The target is a hemerythrin-like metal-binding protein from Gammaproteobacteria.

Target sequence: MPTPQEMLERFQDSYALGDETIDHTHREFLELCLAAANAGGPEFAGAFKALFEHTSRHFADEEAKMQASGYPAFGEHRANHQRILGDMDRFCQRAVAGRAQMARAWLNDSLPAWFDLHAKTMDSALVVYLRQQA

Starting nanobody (VHH) binder, numbered sequentially along the chain: QVQLQESGGGLVQPGGSLRLSCAASGFTLSNYDTYWVRQAPGEGREWVSWIDGGWDFIYYADSVKGRFTIARDNVKNTLYLLMDSLKSDDTAVYYCAAFKVVIGRGSVERHWGQGTQVTVSS

The predicted pose of the binder on its target:
């Protein structure tokens, strides 16, 4: 599984979906993952919190586009978003309380794997759908 | 010029008290997560306490809970560490730090103080 740094290095070839807003937000997501991965001690908690807040806004914006366009797979896509946000919320609460070990492992191992699959499948399908509506 | 400057360290007997100050210049401290770290001779750095920049969260390490209090004065742009019931194990150089994530750049803006020595000795 590529690291966030490797994903950023390959972003145009492997993760760019061709939607300017989504691609910009995905770059920011990966940059925040990298900042958290490189952070130690209390800085990890702050970086994880920033990642959680950014992801929450990104998903809300994406879901608004899905609703406005009548996207058929909205329910499944939103459920996937809700699952990862629930994990982020739980790990963020532990990290700000000084209990960061599980949050760090999840950030390094699980979150990049989720992003790789989610971006390449669900977000890719969404971008194709939105272009057909233009 | 961005700067953090600690003060208030010194020599104190066991059971004594000290107040450390960390004055920030060149930036607004309340926009950052801020914290105290200590390093005893020959040891790694220990995260002592911090104040979250946006969530009103305060953290204390188990070793200092009930004895230390962190506070931030936004008017004076200064972070404090009030240390009561000091023990020899609290002897260390104490550093303050401020950081925030720079959204859209994937990096952390970080500022460190130079440190102030606290020595607890009878």
């Amino acid at each position: 599984m590529p690291t966030p740094q490797e994903m950023l290095e390959r972003f145009q070839d492997s993760y760019a979906l061709g939607d300017e807003t989504i691609d910009h937000t995905h770059r920011e997501f990966l940059e925040l993952c990298l900042a958290a991965a490189n952070a130690g001690g209390p800085e990890f908690a702050g970086a994880f919190k920033a990642l959680f807040e950014h992801t929450s806004r990104h998903f809300a914006d994406e879901e608004a586009k899905m609703q406005a366009s009548g996207y058929p797979a909205f329910g499944e896509h939103r459920a996937n978003h809700q699952r990862i946000l629930g994990d982020m919320d739980r790990f963020c609460q532990r990290a700000v309380a000084g209990r960061a070990q599980m949050a760090r492992a999840w950030l390094n191992d699980s979150l990049p794997a989720w992003f790789d699959l989610h971006a390449k499948t669900m977000d890719s399908a969404l971008v194709v759908y939105l272009r057909q509506q233009a | 010029q961005v700067q953090l400057q600690e003060s208030g360290g010194g020599l104190v007997q066991p059971g004594g008290s000290l107040r450390l100050s960390c004055a920030a210049s060149g930036f607004t401290l309340s926009n950052y997560d801020t914290y105290w770290v200590r390093q005893a001779p020959g040891e790694g750095r220990e995260w002592v306490s911090w104040i979250d920049g946006g969530w009103d969260f305060i953290y204390y390490a188990d070793s200092v809970k009930g004895r230390f209090t962190i506070a931030r004065d936004n008017v004076k742009n200064t972070l404090y560490l009030l240390m009561d019931s000091l023990k020899s194990d609290d002897t260390a150089v104490y550093y303050c730090a401020a950081f925030k994530v720079v959204i859209g750049r994937g990096s952390v803006e970080r500022h460190w103080g130079q440190g102030t020595q606290v020595t607890v000795s009878s």

All structures and binding effects described here, however plausible, are computed predictions and have not been measured.

## Variant 1

The variant combining Tyr59 to Lys with Gly104 to Lys is predicted to bind far less strongly than the parent sequence, here the starting nanobody. In the parent, Tyr59 in CDR2 rests against target Ala97 and Gly98, while Gly104 in CDR3 grazes target Glu31. The variant cannot be placed reliably on the target, and the loss cannot be assigned to either substitution alone.

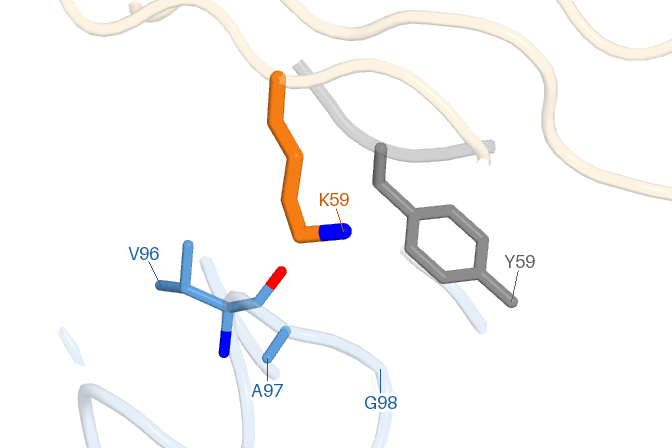
Tyr59 to Lys beside target Val96, Ala97 and Gly98, with the old side chain gray, the new one orange and target residues blue. Each close-up shows one of several predicted models, with close polar atoms joined by dashes; a bond that most other predictions lack is treated as absent in the text.

## Variant 2

After Arg110 to Tyr, the binder is expected to show a large loss in affinity relative to the parent sequence. Arg110 in CDR3 lies against target Glu43 and forms a salt bridge with it. The variant has no dependable modelled complex, but removal of this charge pair is a likely cause.

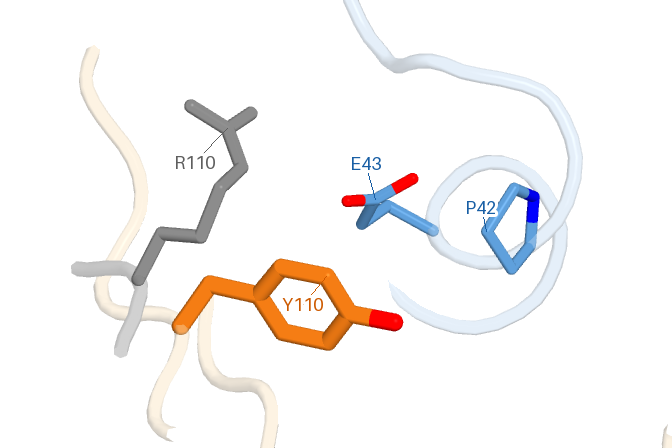
Arg110 to Tyr, with target Pro42 and Glu43.

## Variant 3

Introduced into this binder, Arg105 to Ser is a major setback for predicted binding. Arg105 in CDR3 makes only glancing contact with target Glu31, and the variant's binding orientation is uncertain. The positive charge may matter near this acidic residue, but the contacts do not explain so large an effect.

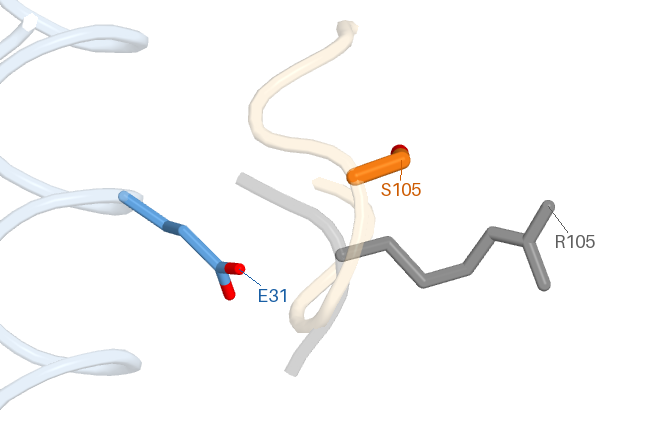
Arg105 to Ser, with target Glu31.

## Variant 4

The Arg110 to Thr variant is computed to bind much more weakly than the parent sequence. It too lacks a reliable placement on the target. Neither a large aromatic nor a small polar residue replaces the arginine, which suggests that its salt bridge to target Glu43 is important. The starting sequence remains the parent.

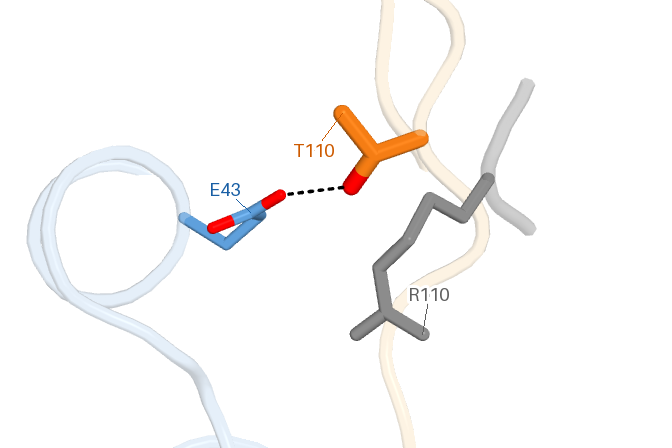
Arg110 to Thr, with target Glu43.

## Variant 5

With Asp33 to Trp, the binder shows a predicted gain in affinity over the parent sequence. Asp33 in CDR1 scarcely reaches target Gly46 and Lys49, whereas the tryptophan lies against both and against target Ala45 and Val96. Its broad ring probably covers helix surface left accessible by the small alanine and glycine. Neighbouring contacts also shift, with binder Trp50 exchanging target Ala45 for Gly41 and Gly98. Trp33 is carried forward.

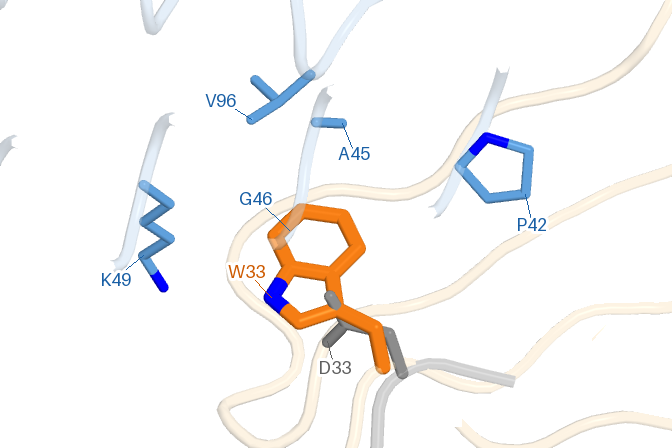
Asp33 to Trp, with target Pro42, Ala45, Gly46, Lys49 and Val96.

## Variant 6

Gly104 to Arg improves modelled binding over the parent sequence. The glycine's backbone hydrogen bond to target Glu31 gives way to a marginal contact with that residue. Binder Phe99 and Val108 gain contacts with target Pro42 and Glu43, respectively, while others are lost, including the salt bridge from binder Asp52 to target Lys49. These mixed changes offer no clear explanation, although a positive charge near target Glu28 and Glu31 may help. Arg104 is retained.

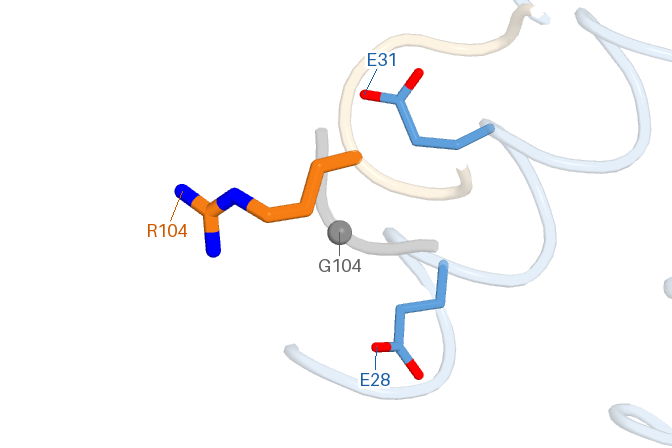
Gly104 to Arg, with target Glu28 and Glu31.

## Variant 7

The Phe57 to Thr variant is predicted to bind about as strongly as the parent sequence. The smaller CDR2 side chain keeps contact with target Val96 but not with target Lys49, which regains its salt bridge to binder Asp52. These changes may offset one another. The parent keeps Phe57.

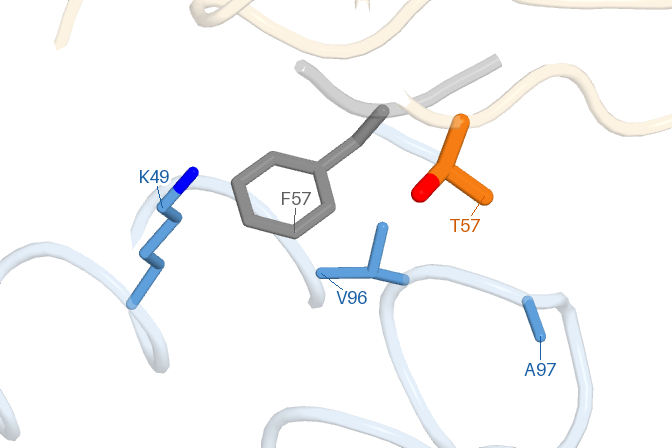
Phe57 to Thr, with target Lys49, Val96 and Ala97.

## Variant 8

After Trp50 to Val and Val108 to Ile, computed affinity falls far below that of the parent sequence. Trp50 in CDR2 spans the target loop residues Gly41, Pro42 and Gly98, whereas valine only brushes Pro42. In CDR3, Ile108 keeps the contact with target Glu43 and adds target Ala39. Loss of the tryptophan's surface is the more plausible cause, though this pair does not isolate it. Neither substitution is kept.

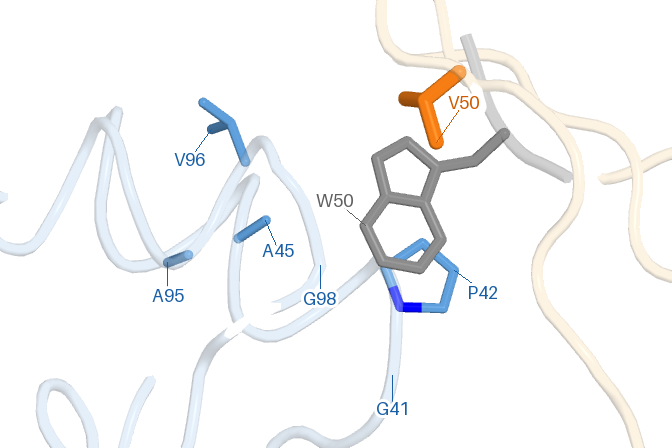
Trp50 to Val, with target residues including Gly41, Pro42 and Gly98.

## Variant 9

Introduced together, Phe57 to Trp and Gly106 to Ala are a predicted improvement on the parent sequence. Trp57 stays against target Val96 and trades target Lys49 for Gln93, while binder Asp52 again pairs with that lysine. In CDR3, the backbone hydrogen bonds from Gly106 to target Glu31 and Ala35 are replaced by alanine packing against target Glu31 and Leu34. Either substitution could account for the gain, and both enter the parent sequence.

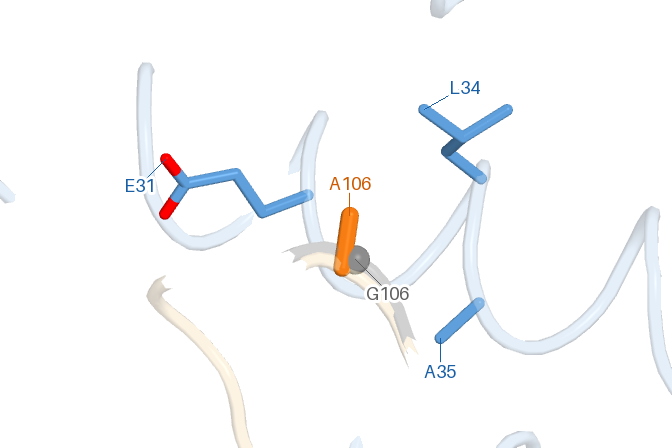
Gly106 to Ala, with target Glu31, Leu34 and Ala35.

## Variant 10

The Ala106 to Gly variant is expected to bind less strongly than the parent sequence. Glycine recovers a backbone hydrogen bond to target Glu31 but gives up the packing against Glu31 and Leu34. Because binder Trp57 is unchanged, this reversion isolates a benefit of alanine, whose methyl group may both fit against the target helix and restrain the CDR3 loop. Ala106 stays.

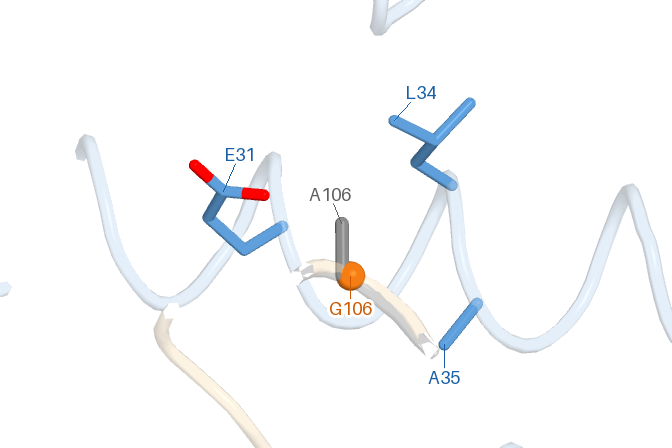
Ala106 to Gly, with target Glu31, Leu34 and Ala35.

## Variant 11

After Val108 to Asn, the binder shows a large predicted drop in affinity from the parent sequence. Val108 sits against target Glu43, whereas asparagine only skims target Ala35 and Ala39. Among other shifts, binder Phe99 loses target Pro42 and binder Ala106 loses target Glu31. Some contacts are gained elsewhere, but a polar amide seems to support this part of CDR3 less well than a branched nonpolar side chain. Val108 is kept.

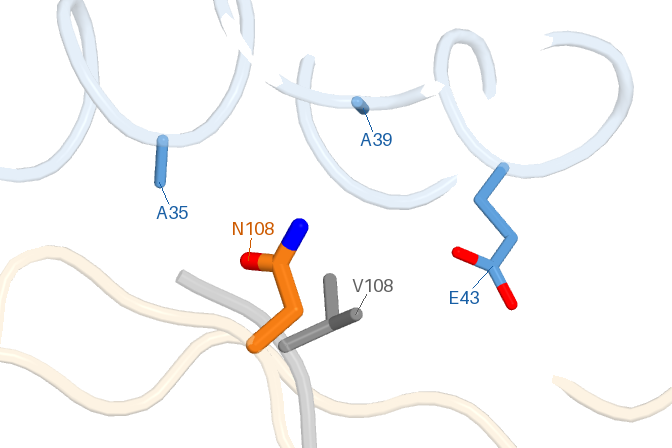
Val108 to Asn, with target Ala35, Ala39 and Glu43.

## Variant 12

Made alone in the parent sequence, Trp50 to Val is a severe setback for modelled binding. Here Trp50 covers target Gly41, Pro42 and Gly98 and also hydrogen bonds to the backbone of target Val96. Valine, which has neither the reach nor the ring NH of tryptophan, retains only a faint contact with target Pro42. This substitution could therefore account for the loss in variant 8 by itself.

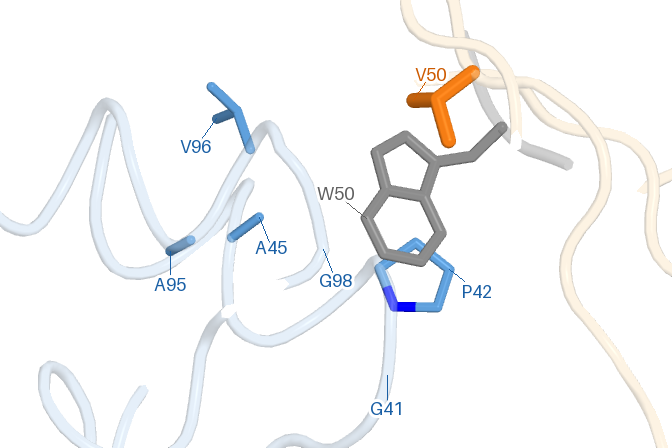
Trp50 to Val, with target residues including Pro42, Val96 and Gly98.

## Variant 13

The variant carrying Trp50 to Val and Gly53 to Glu is predicted to bind less strongly than the parent sequence. Of the tryptophan's target partners, Val50 keeps only Pro42, and position 53 in CDR2 makes no consistent target contact as either residue. The loss is milder than with Val50 alone, hinting that Glu53 compensates in part, though no direct contact shows how. The parent is unchanged.

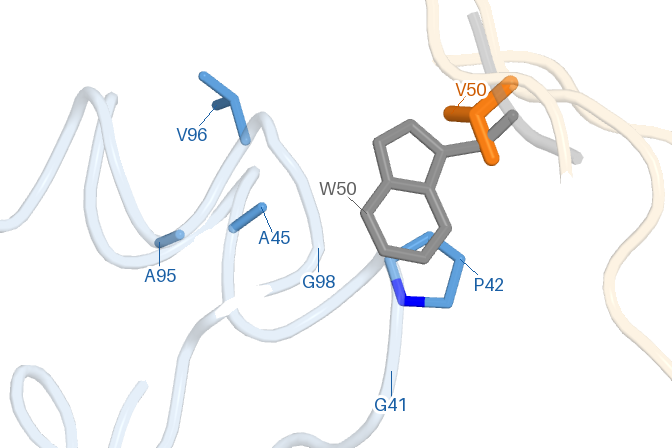
Trp50 to Val, with target residues including Gly41, Pro42 and Val96.

## Variant 14

Following Val101 to Ile, the binder is expected to lose affinity relative to the parent sequence. Val101 in CDR3 fits against target Ala47 and Ala50, and isoleucine keeps both while adding target Gly46. The contacts alone do not explain the loss, but the extra bulk may sit awkwardly against this helix. Val101 remains.

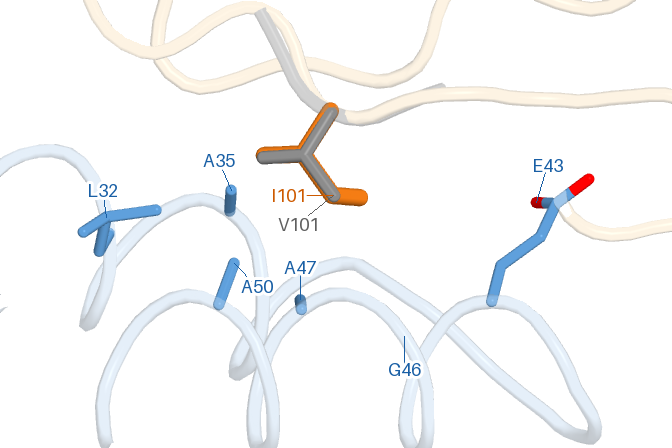
Val101 to Ile, with target residues including Gly46, Ala47 and Ala50.

## Variant 15

In combination, Gly53 to Glu and Trp57 to Phe improve computed binding over the parent sequence. Where Gly53 has no lasting contact, Glu53 forms a salt bridge with target Lys49. Phe57 keeps target Val96 and moves from target Gln93 back to Lys49. A lysine offers both a charged tip and an aliphatic stem, so an acid and an aromatic ring plausibly complement it together. Their separate contributions are unresolved, and both are carried forward.

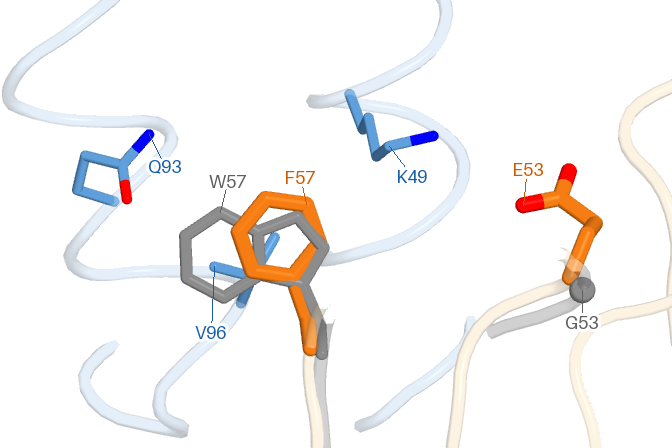
Trp57 to Phe and Gly53 to Glu, with target Lys49, Gln93 and Val96.

## Variant 16

The Trp50 to Val variant of this new parent sequence is predicted to bind far less strongly than the parent. Valine still meets target Pro42 but loses target Gly41 and Gly98 and the hydrogen bond to the target Val96 backbone. Binder Glu53 and Phe57 apparently cannot make up for the missing ring, and Trp50 is retained.

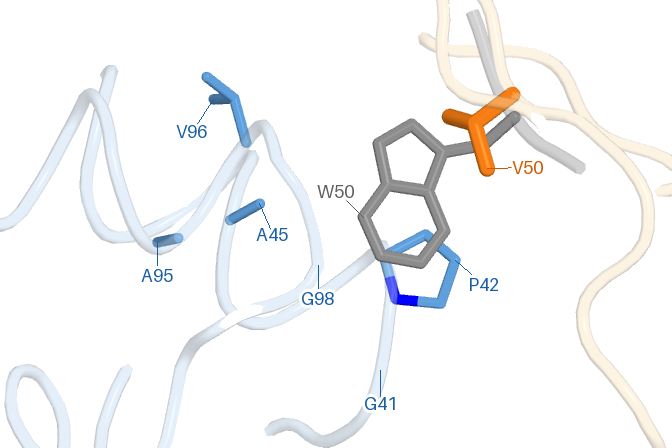
Trp50 to Val, with target Gly41, Pro42, Ala45, Ala95, Val96 and Gly98.

## Final design

Variant 15 is the best of the series, with predicted binding far better than that of the starting nanobody. Its net substitutions are Asp33 to Trp, Gly53 to Glu, Gly104 to Arg and Gly106 to Ala.

Final sequence: QVQLQESGGGLVQPGGSLRLSCAASGFTLSNYWTYWVRQAPGEGREWVSWIDEGWDFIYYADSVKGRFTIARDNVKNTLYLLMDSLKSDDTAVYYCAAFKVVIRRASVERHWGQGTQVTVSS

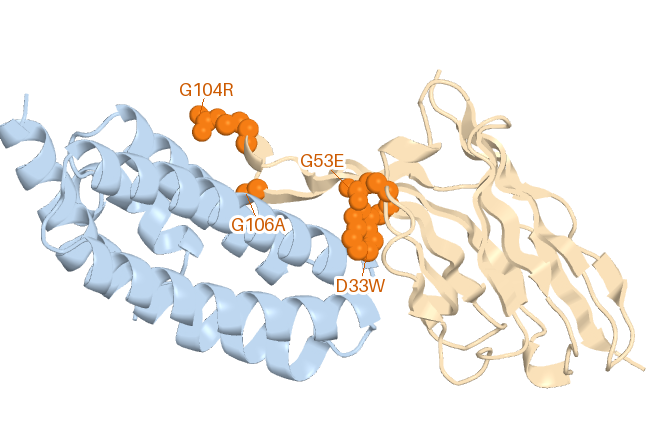
The final complex, with the target pale blue, the binder pale orange and side chains that differ from the start as orange spheres.

## What the predictions favor

The predictions favor broad aromatic side chains over the target surface formed by Gly41, Pro42, Ala45, Gly46 and Val96 through Gly98. Binder Trp33 and Trp50 have the clearest support, and Tyr35, Trp47, Tyr59 and Phe99 complete this covering. Binder position 57 appears more tolerant, with threonine matching phenylalanine where tested.

They also favor complementary charges: binder Arg110 against target Glu43, and binder Asp52 and Glu53 around target Lys49. Arginine is preferred over glycine at binder position 104 and over serine at 105, despite little direct contact.

Along the target helices, the favored CDR3 contacts are nonpolar and mostly compact, made by Val101, Ala106 and Val108 together with the unvaried Ile103, which lies against target Glu28, Glu31 and Leu32. The binder substitutions to avoid, by these predictions, are those that shrink Trp50, neutralize Arg105 or Arg110, make Val108 polar, enlarge Val101 or remove the methyl group of Ala106.